Side-chain replacements in a nanobody against a CZB domain

The target is a CZB domain-containing protein from Chitinibacteraceae: MEKLVAANQLNTFVEVSKIDHIAFKFKVYESVAGGAAMPNINDPHQCRFGRWYYEGEGKAQAGNHPVYRELEAPHNEIHQMGSQAFSAWQAGQKSQVIEALNRMENTSLKMIHILDKLID

The starting nanobody, numbered sequentially rather than by an antibody scheme: EVQLVESGGGLVQPGGSLRLSCAASGYTSSIVYTGWYRQAPGKGREFVAAIISDGSTNYADSVKGRFTISRDNSKNTVYLQMNSLRAEDTAVYYCAALVIGNDLYKYWGQGTQVTVSS

Co-folded model of the target and the binder:
């Protein structure tokens, strides 16, 4: 019972994390495209994934999985690239926006792939 | 270098359906974001729905479950299927595209009117 419940909780959290990740990308794109203010999401430790990973049940639920530690770097980079894209946009530095968005998208693919491996 | 043309607007009764099209021409392979926005008389522009290059979609809460955004890459066209229309959906609907190539460009269409009234 507890093992099945824990496995279902991890699967659910991975799907929620993918949804949150996609929502983050949309916020970045909508800030650039529509001029919307960037939400205050600069700290990767304070989002739902970050709290799970650093302060929450991440280590207990998935810490023994070979790819668990591989999640940290791409998660932090996505936050960094999103913040950099918005800052570069405000500064009129279009080439830097392009670089940040491209890195964000490449790292996004890696993050999704690693998340899928957690629940194989 | 990208042109966006909206179509499919019109007059429809409450509960009815319309399908909007946003046809893109020009340098379309570099479009990374296509969004639908709407503006009712005397109000500001409101986000409706968007689709990005990986196929992921996002919706405003006011339209979730009623509207569906989709893309046909063979026609360079993004669609907004609007079901269960309400009077508050009355607006001019605009599509916008974000293009990344050697530079970053944002393009808007001309708008298409959607009117929901009995």
């Amino acid at each position: 019972m507890e093992k099945l419940v824990a496995a279902n909780q991890l699967n659910t959290f991975v799907e929620v994390s993918k949804i949150d990740h996609i929502a983050f990308k949309f916020k970045v794109y909508e800030s650039v495209a529509g001029g919307a203010a960037m939400p205050n999401i600069n700290d990767p430790h304070q989002c739902r994934f970050g709290r799970w990973y650093y302060e929450g049940e991440g280590k207990a639920q998935a810490g023994n999985h070979p790819v668990y530690r591989e999640l940290e770097a791409p998660h932090n980079e996505i936050h960094q690239m999103g913040s950099q894209a918005f800052s570069a946009w405000q500064a009129g530095q279009k080439s830097q926006v392009i670089e940040a968005l491209n890195r964000m998208e490449n790292t996004s693919l890696k993050m999704i792939h690693i998340l899928d491996k957690l629940i194989d | 270098e990208v042109q966006l043309v909206e179509s499919g607007g019109g007059l429809v009764q409450p509960g009815g359906s319309l399908r909007l099209s946003c046809a893109a021409s020009g340098y379309t392979s570099s479009i990374v974001y296509t969004g639908w926005y709407r503006q009712a008389p005397g109000k500001g522009r409101e986000f409706v729905a968007a689709i990005i290059s990986d196929g992921s979609t996002n919706y405003a809460d006011s339209v979730k479950g009623r509207f569906t955004i989709s893309r046909d890459n063979s026609k360079n066209t993004v669609y907004l299927q609007m079901n269960s229309l309400r009077a508050e959906d009355t607006a001019v609907y605009y599509c916008a595209a974000l293009v990344i190539g050697n530079d970053l460009y944002k393009y808007w269409g001309q708008g298409t009117q959607v009117t929901v009234s009995s």

Every structure and outcome here comes from computational prediction, and none has been measured in an assay.

Step 1. Once D103Y and K106W are made in CDR3, the binder is predicted to grip the target more loosely than the starting sequence does. Binder D103 only grazes target K94 and I98, whereas K106 rests against target A33 and hydrogen-bonds to its backbone. Tryptophan lacks lysine's flexible reach and terminal amine, which may matter, but the variant cannot be docked reliably and either replacement could be responsible. The starting sequence remains the parent.

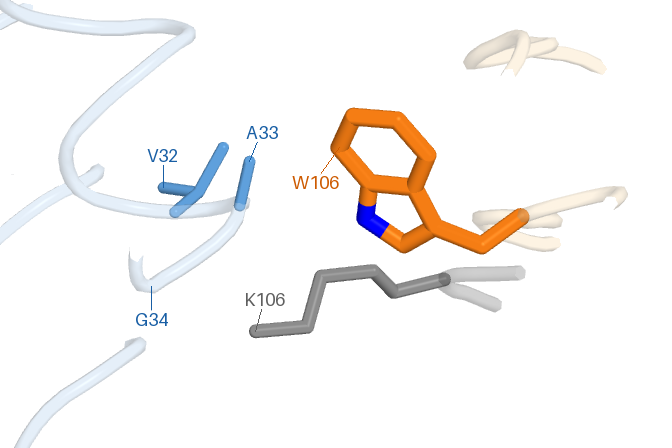
K106W near target V32, A33 and G34, with the old side chain in gray, the new one in orange and target residues in blue. In every panel, a dashed line is a polar contact in that particular model; a bond that most other predictions lack is treated as absent in the text.

Step 2. For I52G in CDR2, the computed annotation is affinity-reducing. Binder I52 lies against the aromatic ring of target F26, a natural partner for a branched hydrocarbon. Glycine removes that side chain and makes the backbone more flexible. No dependable binding geometry emerges, so lost hydrophobic contact is a likely but unconfirmed explanation. I52 stays.

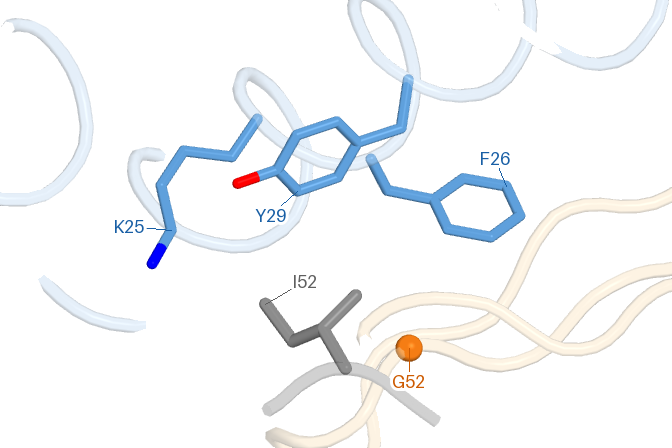
I52G beside target K25, F26 and Y29.

Step 3. The pair I51Y and L104Y is expected to weaken the complex. Binder I51, in CDR2, hardly reaches target F26, while L104, in CDR3, sits against the hydrophobic group of target W89, V97 and I98. Each replacement puts a larger, stiffer ring in place of an aliphatic side chain. The variant's placement is uncertain, leaving open which tyrosine is hard to accommodate. Neither is kept.

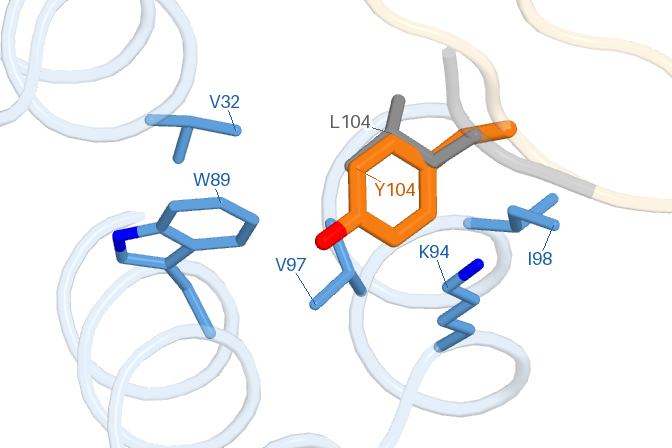
L104Y with target V32, W89, K94, V97 and I98.

Step 4. The variant with A50F and L104E is predicted to bind much worse. The small A50 of the binder's CDR2 already touches target F26, so phenylalanine may not have room. Glutamate at 104 brings a charge to where leucine meets target W89, V97 and I98. Without a trustworthy model of the complex, the two effects cannot be separated here, and the parent sequence stands.

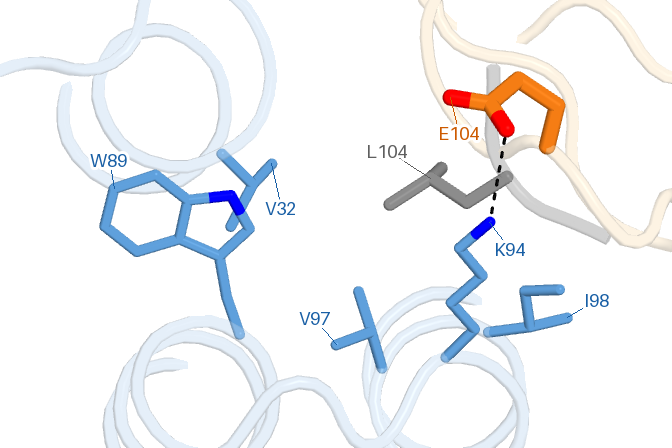
L104E with target V32, W89, K94, V97 and I98.

Step 5. Put simply, V32E with K106P should make the binder stick less tightly, according to the prediction. Binder V32, in CDR1, leans on target Y29, and glutamate makes that nonpolar contact point charged. Proline at binder 106 constrains CDR3 and cannot supply lysine's hydrogen bond to the backbone of target A33. Either could be costly, but no clear binding mode is found. Both are dropped.

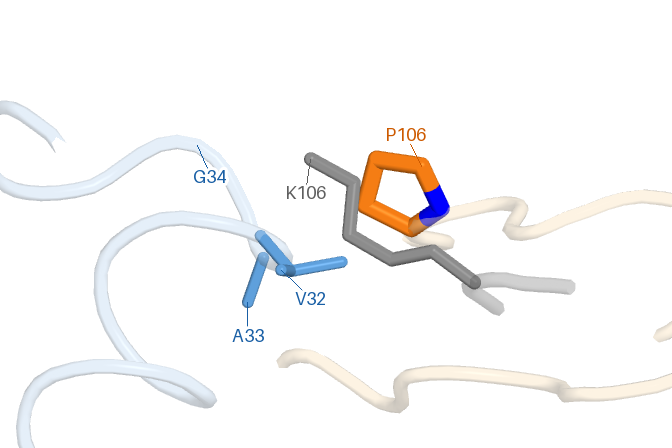
K106P near target V32, A33 and G34.

Step 6. As a variant of the parent sequence, V32M is a stronger binder in the prediction. Methionine keeps the CDR1 contact with target Y29, and binder I52 now reaches Y29 too. A longer, flexible, still hydrophobic side chain plausibly lets the two surfaces settle together more snugly around this ring. As the only replacement, V32M accounts for the gain, and it enters the parent sequence.

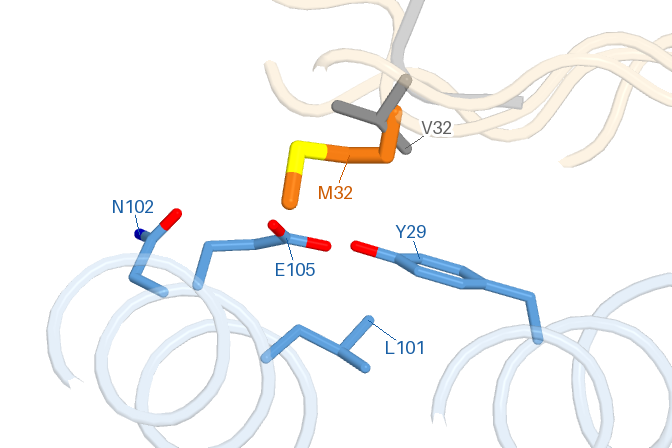
V32M among target Y29, L101, N102 and E105.

Step 7. Once Y33I and I52M are made, the binder is expected to grip the target far more loosely than the parent sequence does. In the parent, CDR1 residue Y33 covers target Y29, E30 and A33 and hydrogen-bonds to E30, while I52 meets target K25, F26 and Y29. Isoleucine has neither tyrosine's broad ring nor its hydroxyl, and methionine reshapes the neighboring contact. The variant finds no reliable fit, suggesting that hydrophobicity alone is insufficient here. It is set aside.

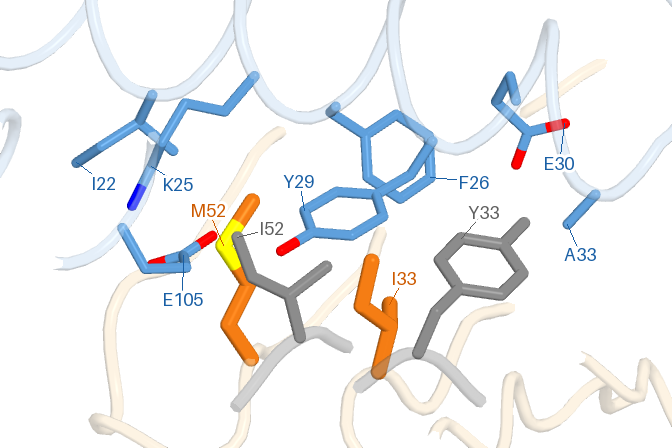
I52M and Y33I facing target I22, K25, F26, Y29, E30, A33 and E105.

Step 8. The predicted annotation for D54N in CDR2 is strongly affinity-reducing. Binder D54 forms a salt bridge with target K25, although it also lies near the like-charged target E105. Asparagine preserves the size and removes the charge, and the complex can no longer be modelled with confidence. The attraction to K25 apparently outweighs any repulsion from E105, so D54 stays.

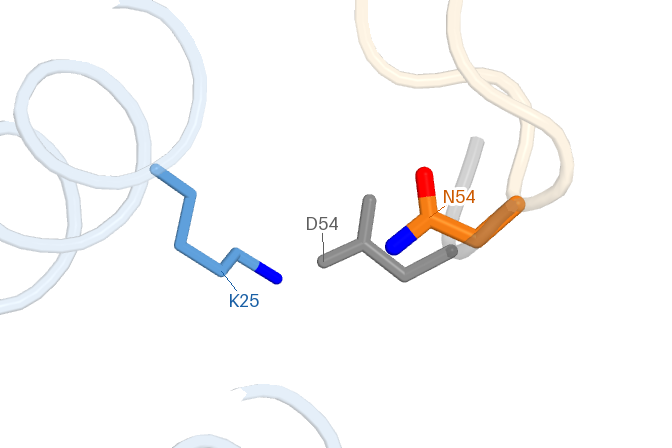
D54N next to target K25.

Step 9. Together, I100Y and D103E in CDR3 are expected to weaken the complex. Binder Y100 lies on target I98 just as isoleucine does, and binder E103 touches target K94 just as aspartate does. Both side chains grow without finding a new partner, but these unchanged contacts do not explain the decline. The parent sequence is retained.

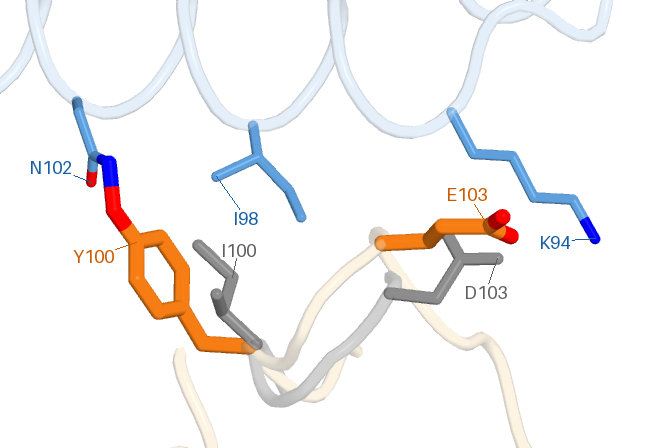
I100Y and D103E with target K94, I98 and N102.

Step 10. The variant with L104E and Y105V is predicted to bind better. Binder 104 gives up its contacts with target W89, V97 and I98, and the glutamate just brushes target K94. Meanwhile V105 settles against target W89, K94 and I98, where Y105 has no consistent contact, and binder M32 gains target N102. CDR3 seems to hand the hydrophobic role from 104 to 105. That could explain why L104E fares differently than in step 4, though that variant also carries A50F. Both replacements join the parent sequence.

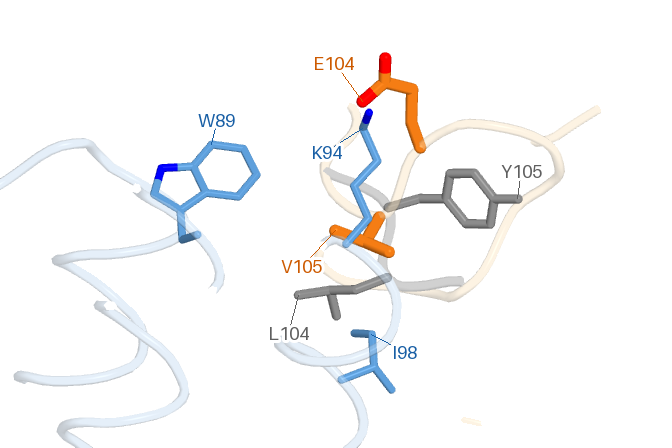
L104E and Y105V near target W89, K94 and I98, with the old binder superimposed on the new pose.

Step 11. In short, Y33M with S56Y is predicted to make the binder stick much less tightly. Binder Y33 spans target Y29, E30 and A33, and the small CDR2 residue S56 sits against target F26. Methionine removes a flat aromatic surface, while tyrosine may crowd F26. No convincing complex results. The outcome echoes step 7, hinting that Y33 matters, although neither step changes it alone. The pair is discarded.

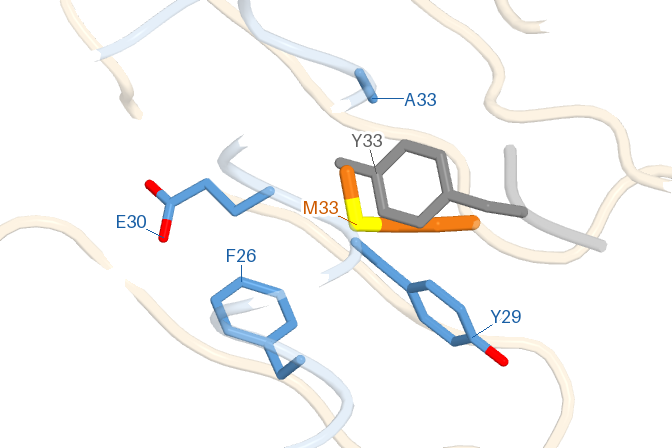
Y33M facing target F26, Y29, E30 and A33.

Step 12. Relative to the parent sequence, the variant with S53G and I100N is a stronger binder in the model. In CDR2, glycine gives up serine's marginal contact with target E105. In CDR3, asparagine trades isoleucine's contact with target I98 for a hydrogen bond to target N102, a good polar match for an amide. Binder Y33 also gains target F26. The new bond or a more pliable CDR2 could contribute, and both replacements are carried forward.

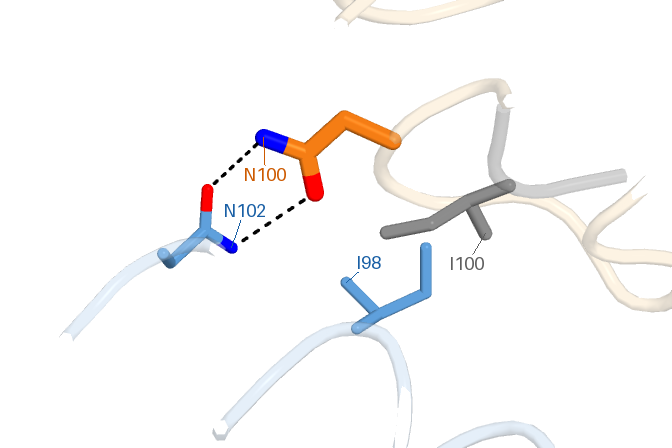
I100N beside target I98 and N102.

Step 13. With L98Y and V105R in CDR3, the binder's predicted grip is far looser than that of the parent sequence. Binder Y98 leaves target Y29, keeps V32 and A33, reaches V97, I98 and L101, and hydrogen-bonds to the target's V32 backbone. R105 only skims target I98, where valine lies against K94, V97 and I98. Binder E104 moves onto target I98 and loses the salt bridge it makes with K94 in the parent, and binder Y33 loses target F26 and E30. A bulky ring and a positive charge near K94 may together displace the binder, so extra contacts at one position need not help. Neither is adopted.

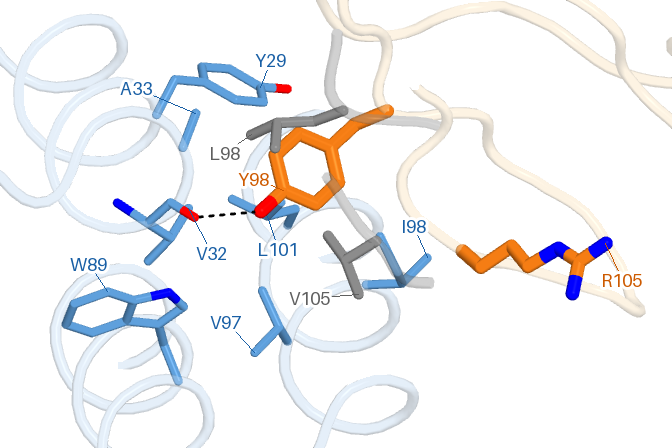
L98Y and V105R with target Y29, V32, A33, W89, V97, I98 and L101.

Step 14. For N100I with E104L, which restores two starting residues, the computed annotation is strongly affinity-reducing. Binder I100 returns to target I98, and L104 to target W89, V97 and I98, at the cost of the hydrogen bond to N102 and the salt bridge to K94. Binder M32, L98 and V105 also lose target N102, Y29 and K94, respectively. With V105 on the hydrophobic patch, polar partners appear to suit these flanking positions better. N100 and E104 remain.

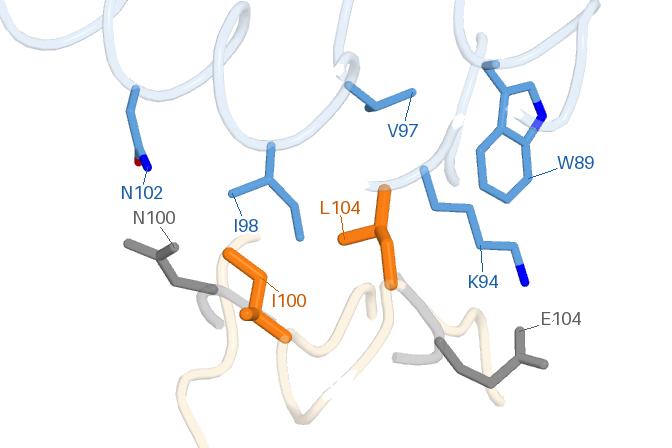
E104L and N100I with target W89, K94, V97, I98 and N102.

Step 15. The replacement I52K is expected to weaken the complex greatly. Binder I52 nestles against target F26 and Y29. Lysine would put a positive charge among these rings and near target K25, though the variant's own position cannot be established. Taken with I52G, this suggests that the site needs a side chain with nonpolar bulk. The parent sequence keeps isoleucine.

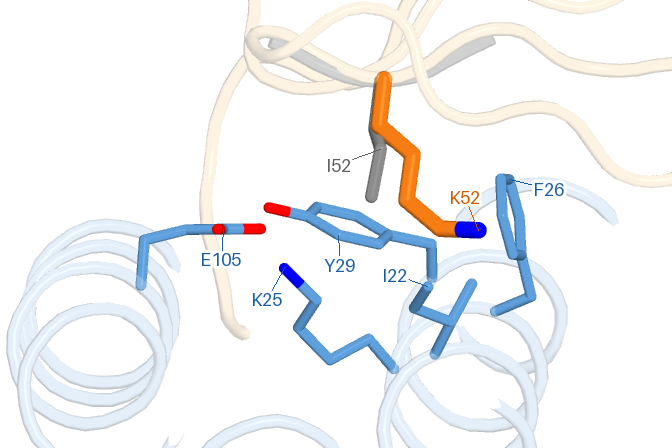
I52K near target I22, K25, F26, Y29 and E105, with the variant superimposed on the earlier design's pose.

Step 16. The L98P variant is predicted to bind much worse. Binder L98 reaches from CDR3 to target Y29, V32 and A33. Proline has less reach, lacks a backbone NH and restricts the loop's shape. No well-defined complex is obtained, so the cause could be lost contact, a distorted CDR3 or both. L98 stays.

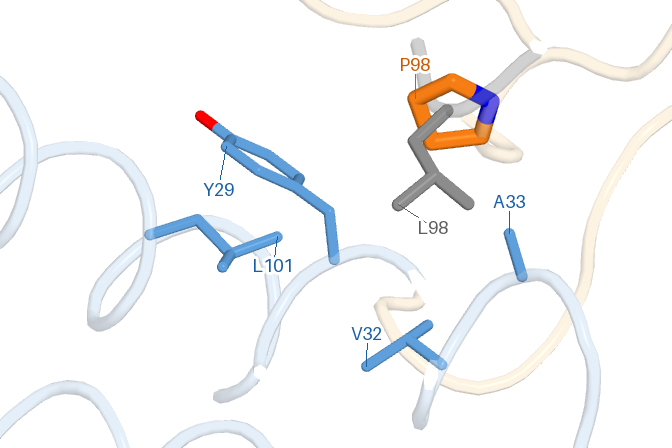
L98P near target Y29, V32, A33 and L101, with the variant superimposed on the earlier design's pose.

Step 17. Put simply, L98V with V105Y leaves the binder sticking about as before in the prediction. The shorter V98 keeps target Y29 and A33 but loses target V32. Binder Y105 holds target K94, V97 and I98, and also touches that V32 and hydrogen-bonds to its backbone, perhaps compensating. Binder K106 loses target W89, while D54 is no longer close to target E105. With no clear gain, the parent sequence is unchanged.

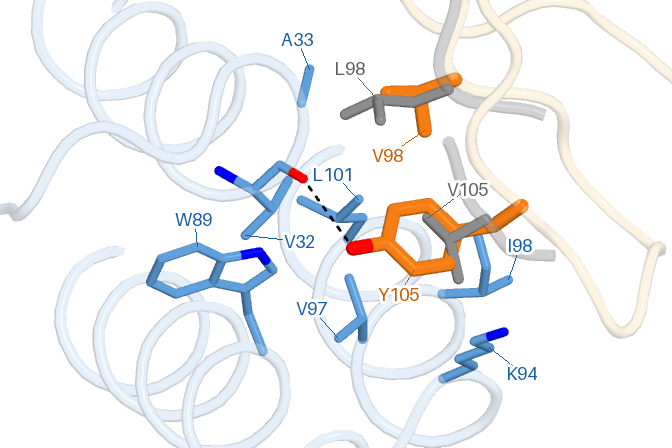
V105Y and L98V with target V32, A33, W89, K94, V97, I98 and L101.

Step 18. Compared with the parent sequence, the variant with M32T and K106A is predicted to be a far weaker binder. By now binder M32 lies against target L101 and N102, and K106 touches target A33 and W89 while hydrogen-bonding to the backbone of target V32 and A33. Both new side chains are probably too short to do the same, and alanine's cannot donate a hydrogen bond. The variant cannot be placed with any certainty, and both replacements are rejected.

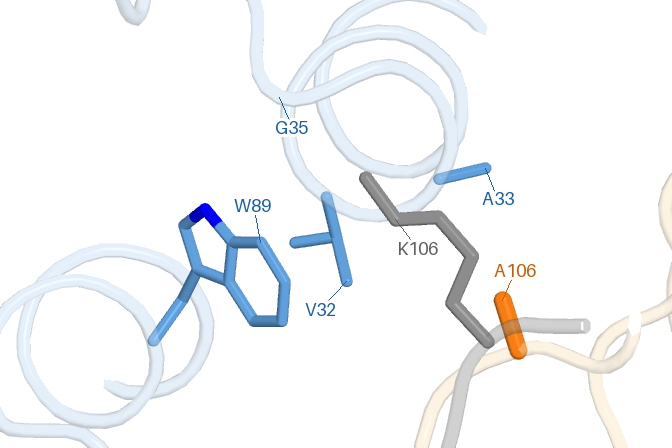
K106A near target V32, A33, G35 and W89.

Step 19. Once T57M and N100S are made, the binder is expected to grip the target about as tightly as the parent sequence does. Binder 57, in CDR2, scarcely meets target F26 as either threonine or methionine. S100 loses the hydrogen bond to target N102 and rests on target I98 instead. That bond therefore seems dispensable, at least with a small polar residue here and M57 present. The parent sequence is kept.

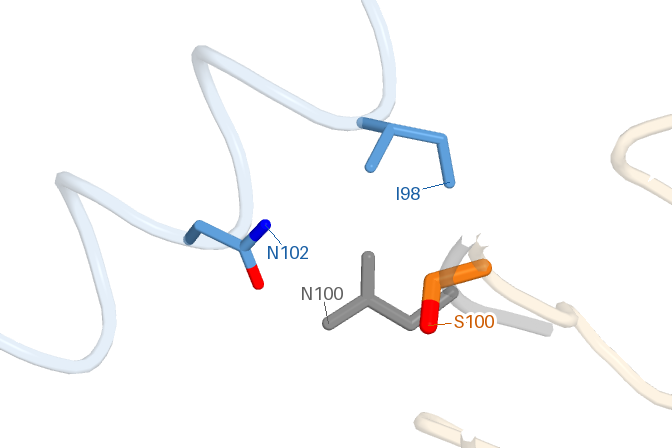
N100S beside target I98 and N102.

The best design overall is the one from step 12, carrying V32M, S53G, I100N, L104E and Y105V. It is predicted to bind far better than the starting nanobody, with a confidently modelled interface.

Its sequence is: EVQLVESGGGLVQPGGSLRLSCAASGYTSSIMYTGWYRQAPGKGREFVAAIIGDGSTNYADSVKGRFTISRDNSKNTVYLQMNSLRAEDTAVYYCAALVNGNDEVKYWGQGTQVTVSS

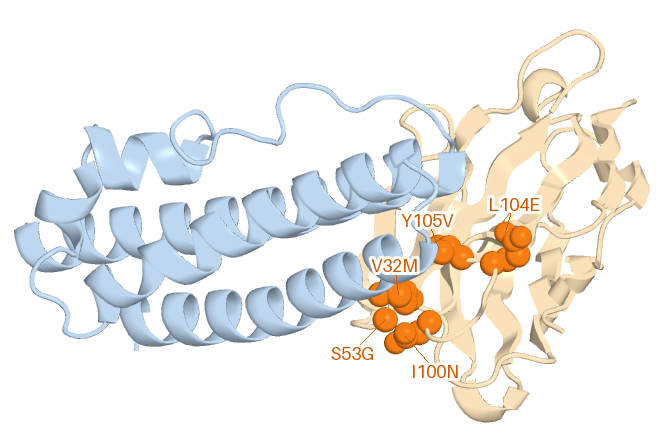
The whole final complex, with the target in pale blue, the binder in pale orange and side chains that differ from the start as orange spheres.

The predictions favor a binder that covers the target's helical F26 and Y29 with closely fitted side chains: aromatic Y33 and hydrophobic I52, with small A50 and S56 beside F26. Binder N58 hydrogen-bonds to target E30, and framework F47 and Y37 touch target E30 and G34. Binder 32 does best as a long, flexible methionine reaching target L101 and N102, and binder 54 needs its negative charge opposite target K25.

In CDR3, the predictions favor an aliphatic residue at 98 against target Y29 and A33, and valine at 105 against target V97 and I98. Valine at 98 with tyrosine at 105 is a comparable pairing. Around these, they favor a small polar residue at 100, glutamate at 104 for target K94, and lysine at 106 to bond to the backbone of target V32 and A33.

The clearest things to avoid, each tested alone, are glycine or lysine at binder 52, neutralizing D54, and proline at 98. The predictions also disfavor replacing Y33 or K106, putting large rings at 50 or 56, and placing arginine at 105, although that evidence comes only from paired replacements.